Q: The target here is a bacterial thioesterase domain-containing protein, and the binder is a nanobody. Both chains are numbered sequentially.
Target sequence: MDYLENARRIFKEDYFATEAAGIVIDEVEPGYAKCTMPLGKIHKNAAGNVMGGAVFTLADFAFGVAANTEERVSTVSLTSEIRFIGFSKGSVLTAEARRIREGKSVAFYDVEVCDDLGTVVAKVAMTGARKVFQA
Starting nanobody: QVQLQESGGGLVQPGGSLRLSCTASESTDNIHNIGWYRQISGKERELVARIYNRNGRIDYSDSVKGRFTITRDNTKNTVYLQMNSLKRGDTAVYYCNALELLKKGTNWIWGQGTQVTVSS

Predicted starting complex, target first:
Amino acid sequence: MDYLENARRIFKEDYFATEAAGIVIDEVEPGYAKCTMPLGKIHKNAAGNVMGGAVFTLADFAFGVAANTEERVSTVSLTSEIRFIGFSKGSVLTAEARRIREGKSVAFYDVEVCDDLGTVVAKVAMTGARKVFQA
Amino acid sequence: QVQLQESGGGLVQPGGSLRLSCTASESTDNIHNIGWYRQISGKERELVARIYNRNGRIDYSDSVKGRFTITRDNTKNTVYLQMNSLKRGDTAVYYCNALELLKKGTNWIWGQGTQVTVSS
Repeated sequence: MDYLENARRIFKEDYFATEAAGIVIDEVEPGYAKCTMPLGKIHKNAAGNVMGGAVFTLADFAFGVAANTEERVSTVSLTSEIRFIGFSKGSVLTAEARRIREGKSVAFYDVEVCDDLGTVVAKVAMTGARKVFQA
Repeated sequence: QVQLQESGGGLVQPGGSLRLSCTASESTDNIHNIGWYRQISGKERELVARIYNRNGRIDYSDSVKGRFTITRDNTKNTVYLQMNSLKRGDTAVYYCNALELLKKGTNWIWGQGTQVTVSS
């Protein structure tokens, strides 16, 4: 199975992430995704810093990709805690979402957001509600 | 692999204009975005302008907005940067840059750079 090709096809209609924020999917495996967001003016707050909502959008999208690699599984966000750790002076953010643990109805993920200069921008703890379908 | 070739740099007086060109060696169908960065001597490389292929959105840095215009010629695989009202502070090496989508991953592509010098 080509998880990356599937994810790009499925998530292309997540327009806020893919069109507005310009997020691309780099790598996908079950329980893992790496996504990149090239930074432009639309991502900046009035002070010229990367807006926290843009950082969260990237992290939440990476979570959604990582947690929805199986055709008969739907995972949606239940809770998210984001800690904004560093200010980016870079031009690109990258998020890596990693599954910590998965049960029948709940999944736990961590997402780390870094920039192209090595800055740790945010760490996000995600809880997802999980449904498994029968044919 | 896509390669990028810049042209159009040179010496110009303050208030003058230059037009940079960046031509891709292949079709840009798998290019997510393409544009220009610059490196002012002694500083880190910074975004100048970027155009997104999917929806045509354009990002400009604050330092060039209103003076620089990025455009695309779909038939020539070429992106242009029209630079008007040039200032001494615009002196830099200008790099064409693109984000290429690969079947496995992504690839940032850089041109070799073209020097723009604003001096009287």
How does this starting design sit on the target?

A: Everything we discuss, poses and rankings alike, is computed; nothing has been measured at the bench. In the model, all three binding loops take part. In the first loop, the nanobody's His32 rests on the target's Gly22 and Val24. In the second, binder Arg54 forms a salt bridge with target Glu19 and hydrogen bonds to Thr18 and the backbone of Lys12, while binder Arg57 reaches the backbone of target Glu19 and Ala20. Binder Arg50 lies against target Pro38 and bonds to the backbone of Leu39. In the third loop, the backbones of binder Leu102 and Gly105 both hydrogen-bond to target Arg8, binder Thr106 bonds to target Asp26, and binder Trp108 covers target Pro38 and Val92. This design is our first template.

Q: Take the third loop first. What does the mutation L102W do?

A: Leu102 meets the target through its backbone, which hydrogen-bonds to target Arg8. The mutant is a poorer predicted binder than the template, and the model no longer places it reliably on the target. Tryptophan is much bulkier than leucine, so it may disturb the backbone around that bond. The starting design remains the template.

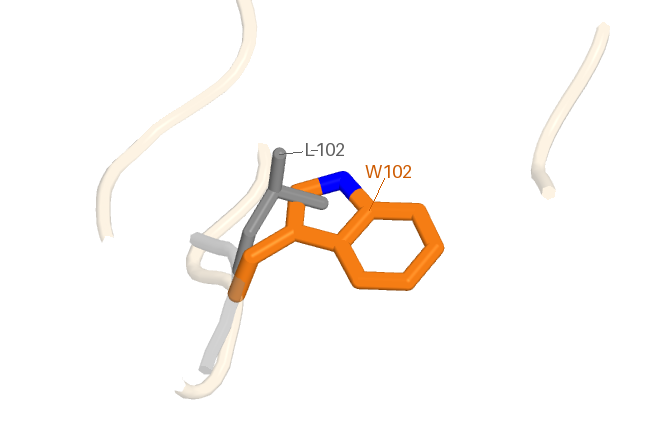
Close-up of L102W, with the old side chain in gray and the new one in orange; target residues would be blue, but none is close enough to be drawn. Throughout, dashed lines are the polar contacts of just the one model drawn; the text counts only contacts that most of the models share.

Q: Next, three mutations at once: H32T, R54N and G105E. What was each residue doing?

A: His32 covers target Gly22 and Val24, Arg54 holds target Glu19, Thr18 and the Lys12 backbone, and Gly105 offers a backbone bond to target Arg8. The calculation disfavors the triple mutant, and its pose becomes uncertain. One plausible factor is that asparagine is shorter than arginine and uncharged, so it cannot keep the salt bridge to Glu19. Still, the three changes came together, and none can be blamed alone. The template stays.

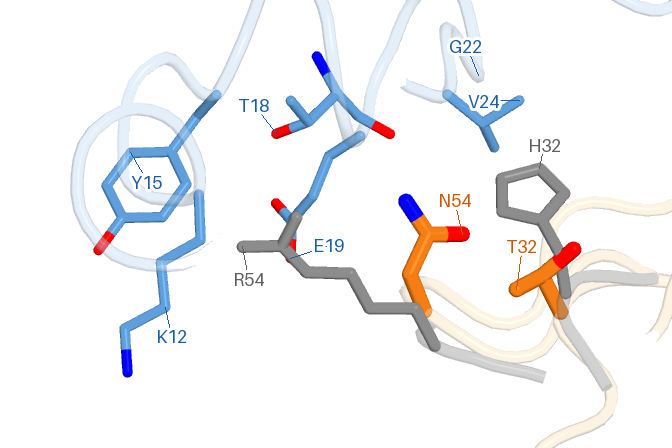
Close-up of R54N and H32T, laid onto the earlier design's pose, with target residues Lys12, Tyr15, Thr18, Glu19, Gly22 and Val24.

Q: What about T106V, which swaps a polar side chain for a greasy one of similar size?

A: Thr106 hydrogen-bonds to target Asp26 and packs against it. T106V is predicted to be damaging, and no dependable placement emerges for the mutant. Valine has no hydroxyl, so it cannot replace threonine's side-chain bonding beside a charged aspartate, which probably matters here. The starting design is kept.

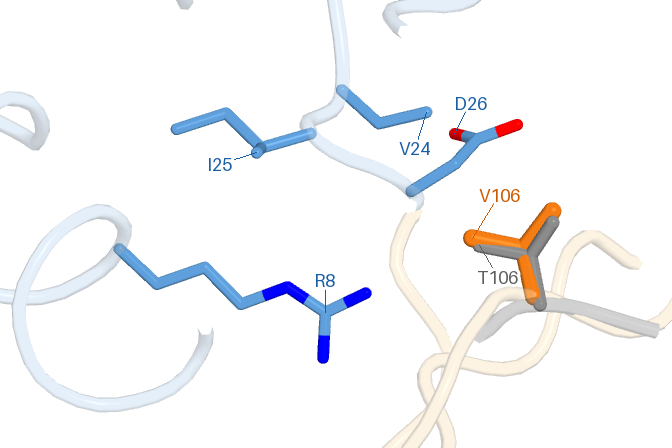
Close-up of T106V with target residues Arg8, Val24, Ile25 and Asp26.

Q: Now the first loop: N33L. Does Asn33 do much in the template?

A: Very little; it only grazes target Pro38. The mutation is predicted to be advantageous, and the mutant becomes the new template. Leu33 now packs against Pro38, a sensible match between two nonpolar side chains. Elsewhere, binder His32 gains a hydrogen bond to the backbone of target Gly22, and the backbones of binder Gly105 and target Asp26 pair up. In exchange, binder Tyr37 lets go of target Ser91 and binder Leu99 of target Val24.

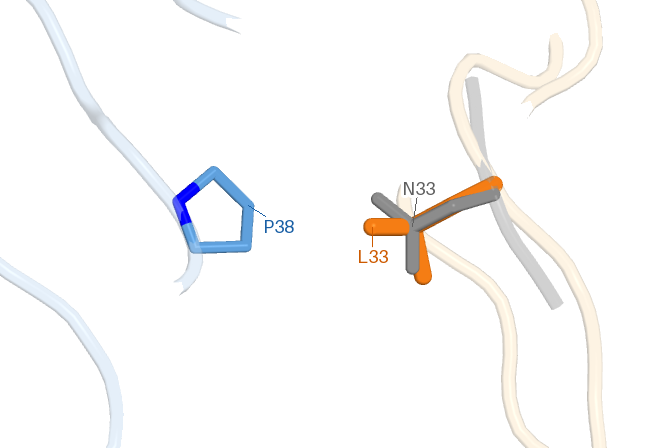
Close-up of N33L with target residue Pro38.

Q: On that template, consider R54Y, L102M and K103L together.

A: Arg54 still has its salt bridge to target Glu19 and its bonds to Thr18 and the Lys12 backbone. Leu102 keeps its backbone bond to target Arg8, and Lys103 just brushes target Leu4. The combination is a far poorer predicted binder, with no trustworthy pose. Tyrosine lacks arginine's positive charge, so the link to Glu19 would be lost, but this mutant cannot show how the damage divides among the three changes. The N33L design stays as template.

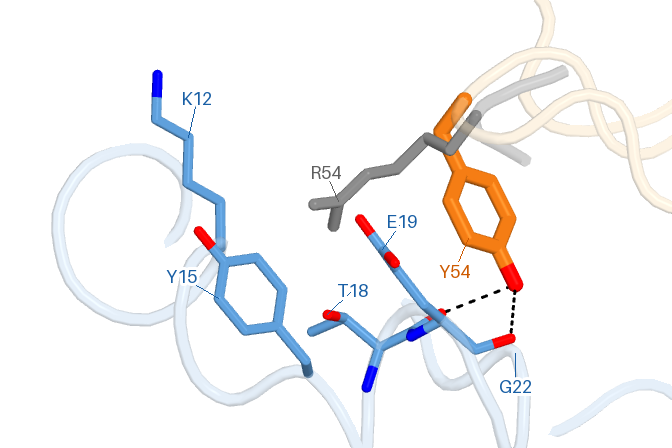
Close-up of R54Y with target residues Lys12, Tyr15, Thr18, Glu19 and Gly22.

Q: And L101Y, a larger and more polar residue in the third loop?

A: Leu101 packs on target Val24. The calculation strongly disfavors the change, and the modelled interface loses its definition. The likely problem is size, polarity or both: tyrosine is bigger than leucine and carries a hydroxyl, where the old contact was purely nonpolar. The template is unchanged.

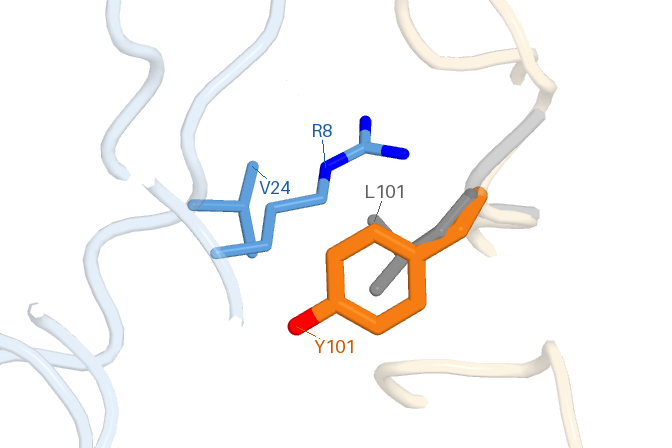
Close-up of L101Y with target residues Arg8 and Val24.

Q: Lys103 appeared in an earlier group. What if it alone changes, by K103Q?

A: Lys103 has only a glancing contact with target Leu4. Even so, K103Q makes a poorer predicted binder. Gln103 keeps the same faint touch, so the contacts do not account for the drop. Glutamine is polar but uncharged, which leaves the lost positive charge as a possible, unproven cause. The N33L design carries on.

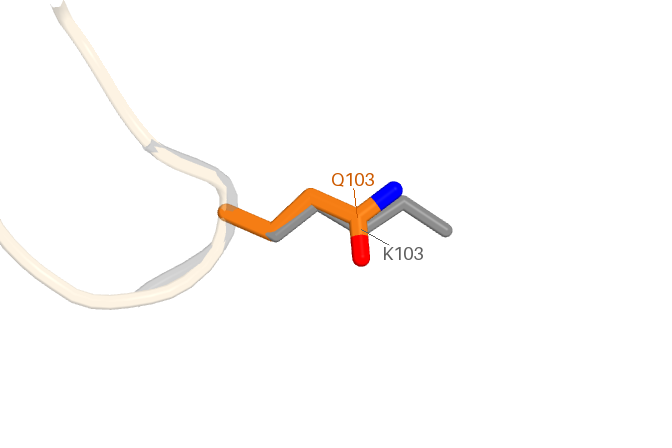
Close-up of K103Q, with no target residue close enough to be drawn.

Q: Back to position 101, this time with L101I. That looks like a very small change.

A: It is: one aliphatic side chain replaces another of equal size, at a spot where Leu101 packs on target Val24. The calculation favors it, and the mutant becomes the template. Oddly, Ile101 touches Val24 and Arg8 of the target only lightly. The gains lie elsewhere: binder Tyr37 packs on target Ser91, binder Glu44 on target Lys89, and binder Leu99 on target Val24. The altered shape of the side chain may let the neighbors settle better, but that is a tentative reading.

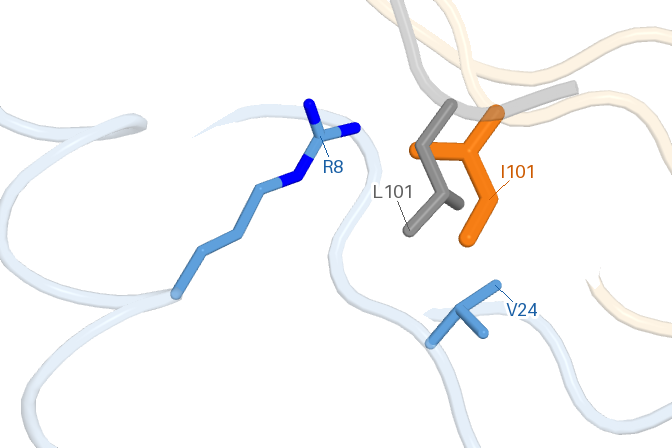
Close-up of L101I with target residues Arg8 and Val24.

Q: What happens with Y52F, which removes just a hydroxyl from the second loop?

A: Tyr52 makes only slight contact with target Gly22. Yet on this template the mutation is predicted to be severely damaging, and the binding pose is no longer well defined. So faint a contact does not explain so large an effect. The template keeps Tyr52.

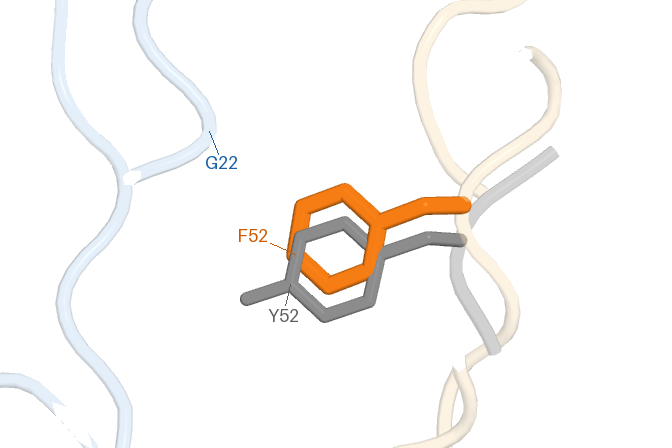
Close-up of Y52F with target residue Gly22.

Q: Position 103 again, now K103Y. Could an aromatic ring find more to hold?

A: Lys103 lightly touches target Leu4 and Arg8 in this template. K103Y is a much poorer predicted binder, and the model gives no clear placement for it. Tyrosine brings bulk and removes the positive charge; either could contribute, though the lysine's weak contacts settle nothing. The L101I design remains the template.

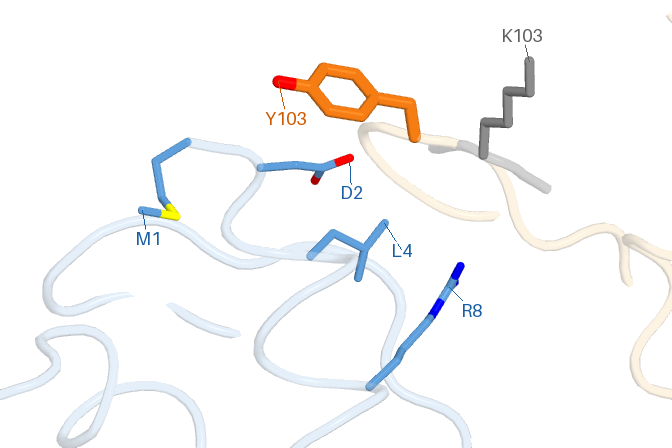
Close-up of K103Y with target residues Met1, Asp2, Leu4 and Arg8.

Q: Then R57S, in the second loop?

A: Arg57 reaches over to hydrogen-bond with the backbone of target Glu19 and Ala20. The calculation rejects the serine mutant by a wide margin, and its pose dissolves into uncertainty. Serine is polar too, but far shorter, so it probably cannot span the same distance. Arg57 stays in the template.

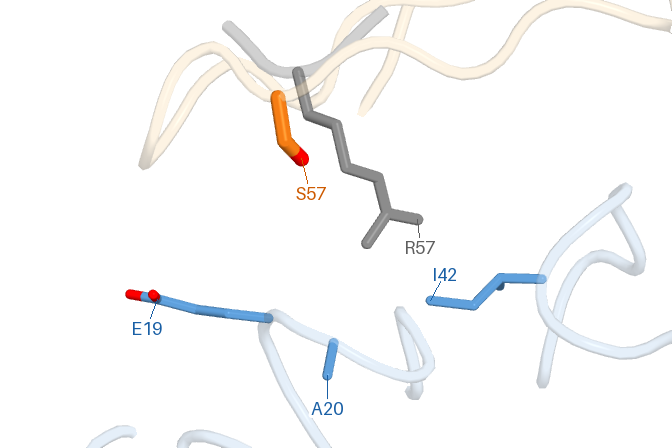
Close-up of R57S with target residues Glu19, Ala20 and Ile42.

Q: K103L was seen before only in company. How does it fare alone?

A: Here Lys103 again makes just light contact with target Leu4 and Arg8. By itself, K103L is predicted to be strongly damaging. Leu103 retains those same light touches, so they cannot be the explanation. Glutamine, tyrosine and leucine at this position all lose lysine's positive charge, and all rank below their templates; a role for that charge is a fair guess, no more. The template does not change.

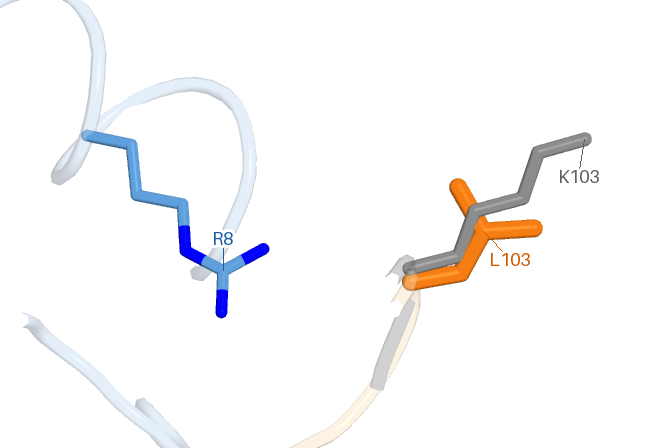
Close-up of K103L with target residue Arg8.

Q: Now a trio: H32Y, Y52F and R54K. What do the old residues contribute?

A: His32 packs on target Gly22 and Val24 and bonds to the Gly22 backbone. Tyr52 barely meets Gly22, and Arg54 holds target Glu19, Thr18 and the Lys12 backbone. Together the mutations are predicted to be advantageous, giving a new template. The nanobody shifts on the target. Tyr32 keeps the bond to the Gly22 backbone and the packing on Val24, Phe52 now packs on target Pro38, and Lys54 has no lasting contact. Binder Tyr37 and Leu47 engage target Ser91, and binder Arg50 regains Pro38, while binder Asp62 loses its salt bridge to target Lys41. Y52F alone ranked far lower on the previous template, so its acceptance here probably depends on its partners or the new pose. Which partner matters is unresolved.

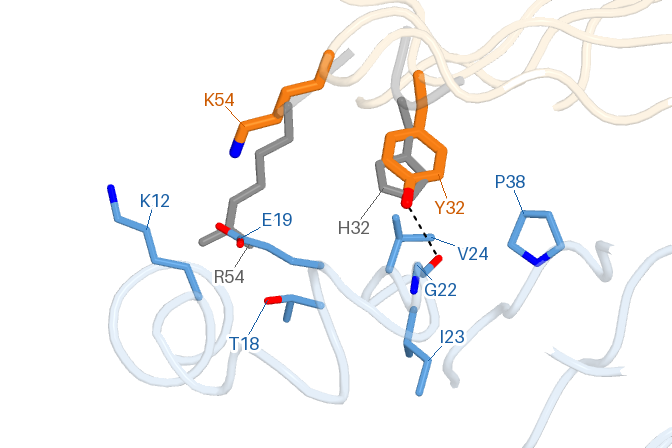
Close-up of H32Y and R54K with target residues Lys12, Thr18, Glu19, Gly22, Ile23, Val24 and Pro38.

Q: Does the new Tyr32 tolerate replacement, say by Y32K?

A: Tyr32 bonds to the backbone of target Gly22 and packs on target Val24. Y32K is disfavored by the calculation. Lys32 still packs on Val24, and binder Asp59 gains packing on target Gly40, but the bond to Gly22 is gone. Its loss is the likeliest reason for the poorer ranking. Tyr32 is retained.

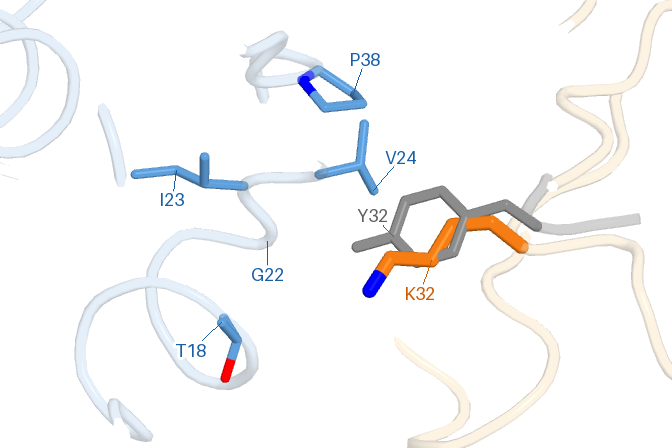
Close-up of Y32K with target residues Thr18, Gly22, Ile23, Val24 and Pro38.

Q: And Y32F, which keeps the ring but drops the hydroxyl?

A: The starting contacts are the same: the Gly22 backbone and Val24 of the target. Y32F is a far poorer predicted binder, without a settled pose. Phenylalanine cannot make a side-chain hydrogen bond, so this again points to the bond with Gly22. Why it falls further than lysine is not clear from the contacts. The template holds.

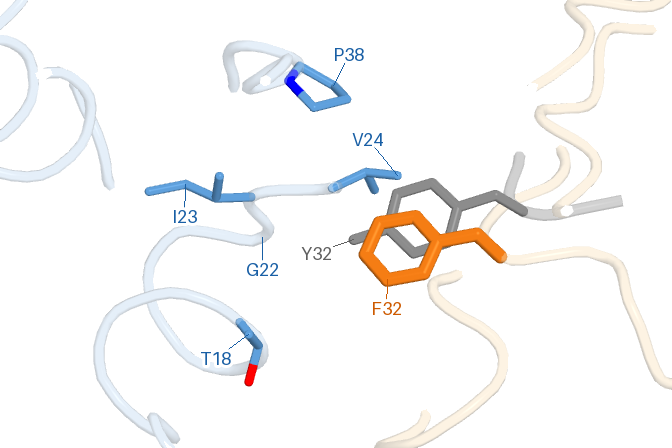
Close-up of Y32F with target residues Thr18, Gly22, Ile23, Val24 and Pro38.

Q: Finally G105A, the smallest possible addition to a glycine?

A: Gly105 gives target Arg8 a backbone hydrogen bond. G105A is predicted to be highly damaging, and the model loses a firm placement. Alanine adds only a methyl group, so this spot may lack room for it or need glycine's flexibility. The template is again unchanged.

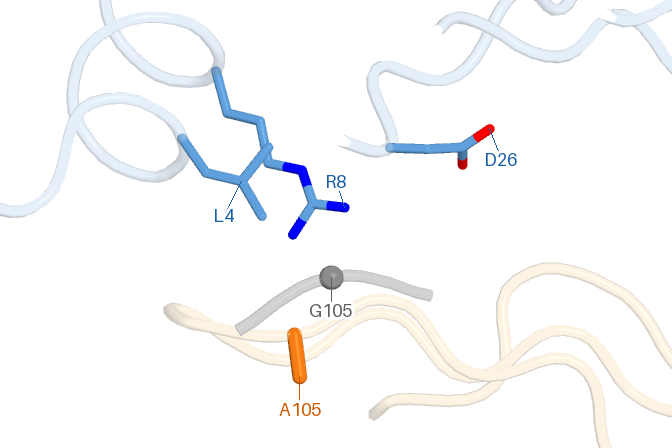
Close-up of G105A with target residues Leu4, Arg8 and Asp26.

Q: So which design stands at the end?

A: The one carrying H32Y, N33L, Y52F, R54K and L101I. It is a far better predicted binder than the starting design, with a confidently modelled interface.
Final nanobody: QVQLQESGGGLVQPGGSLRLSCTASESTDNIYLIGWYRQISGKERELVARIFNKNGRIDYSDSVKGRFTITRDNTKNTVYLQMNSLKRGDTAVYYCNALEILKKGTNWIWGQGTQVTVSS

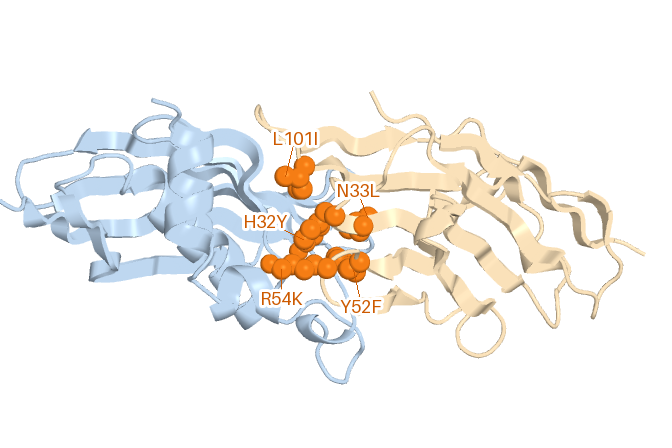
The whole final complex, with the target in pale blue, the binder in pale orange, and the side chains that differ from the start as orange spheres.

Q: What, then, does this target want from a binder?

A: The predictions favor a nonpolar first loop with one well-placed polar group: Leu33 against target Pro38, and Tyr32, which packs on target Val24 while its side chain bonds to the Gly22 backbone. Lysine and phenylalanine at 32 both lose ground. In the third loop, they favor a compact aliphatic residue at 101, with isoleucine above leucine and tyrosine far below; glycine at 105, where even alanine is costly; and threonine at 106, facing target Asp26. Leu102 is better left alone than changed to tryptophan. Lysine at 103 is worth keeping, although its contacts do not say why.

In the second loop, a long, hydrogen-bonding arginine at 57 is favored over serine; in the final pose it reaches the backbone of target Pro38. Position 52 depends on context: phenylalanine ranks far lower alone but is accepted alongside H32Y and R54K. Position 54 was only ever changed in groups, so its own preference stays open. Binder Arg50, Tyr37 and Trp108 also line the final interface, but they were never varied, so their importance is inferred from contacts alone. What the predictions advise against is extra bulk at 101, 102 or 105, and the loss of side-chain hydrogen bonding at 32, 57 or 106.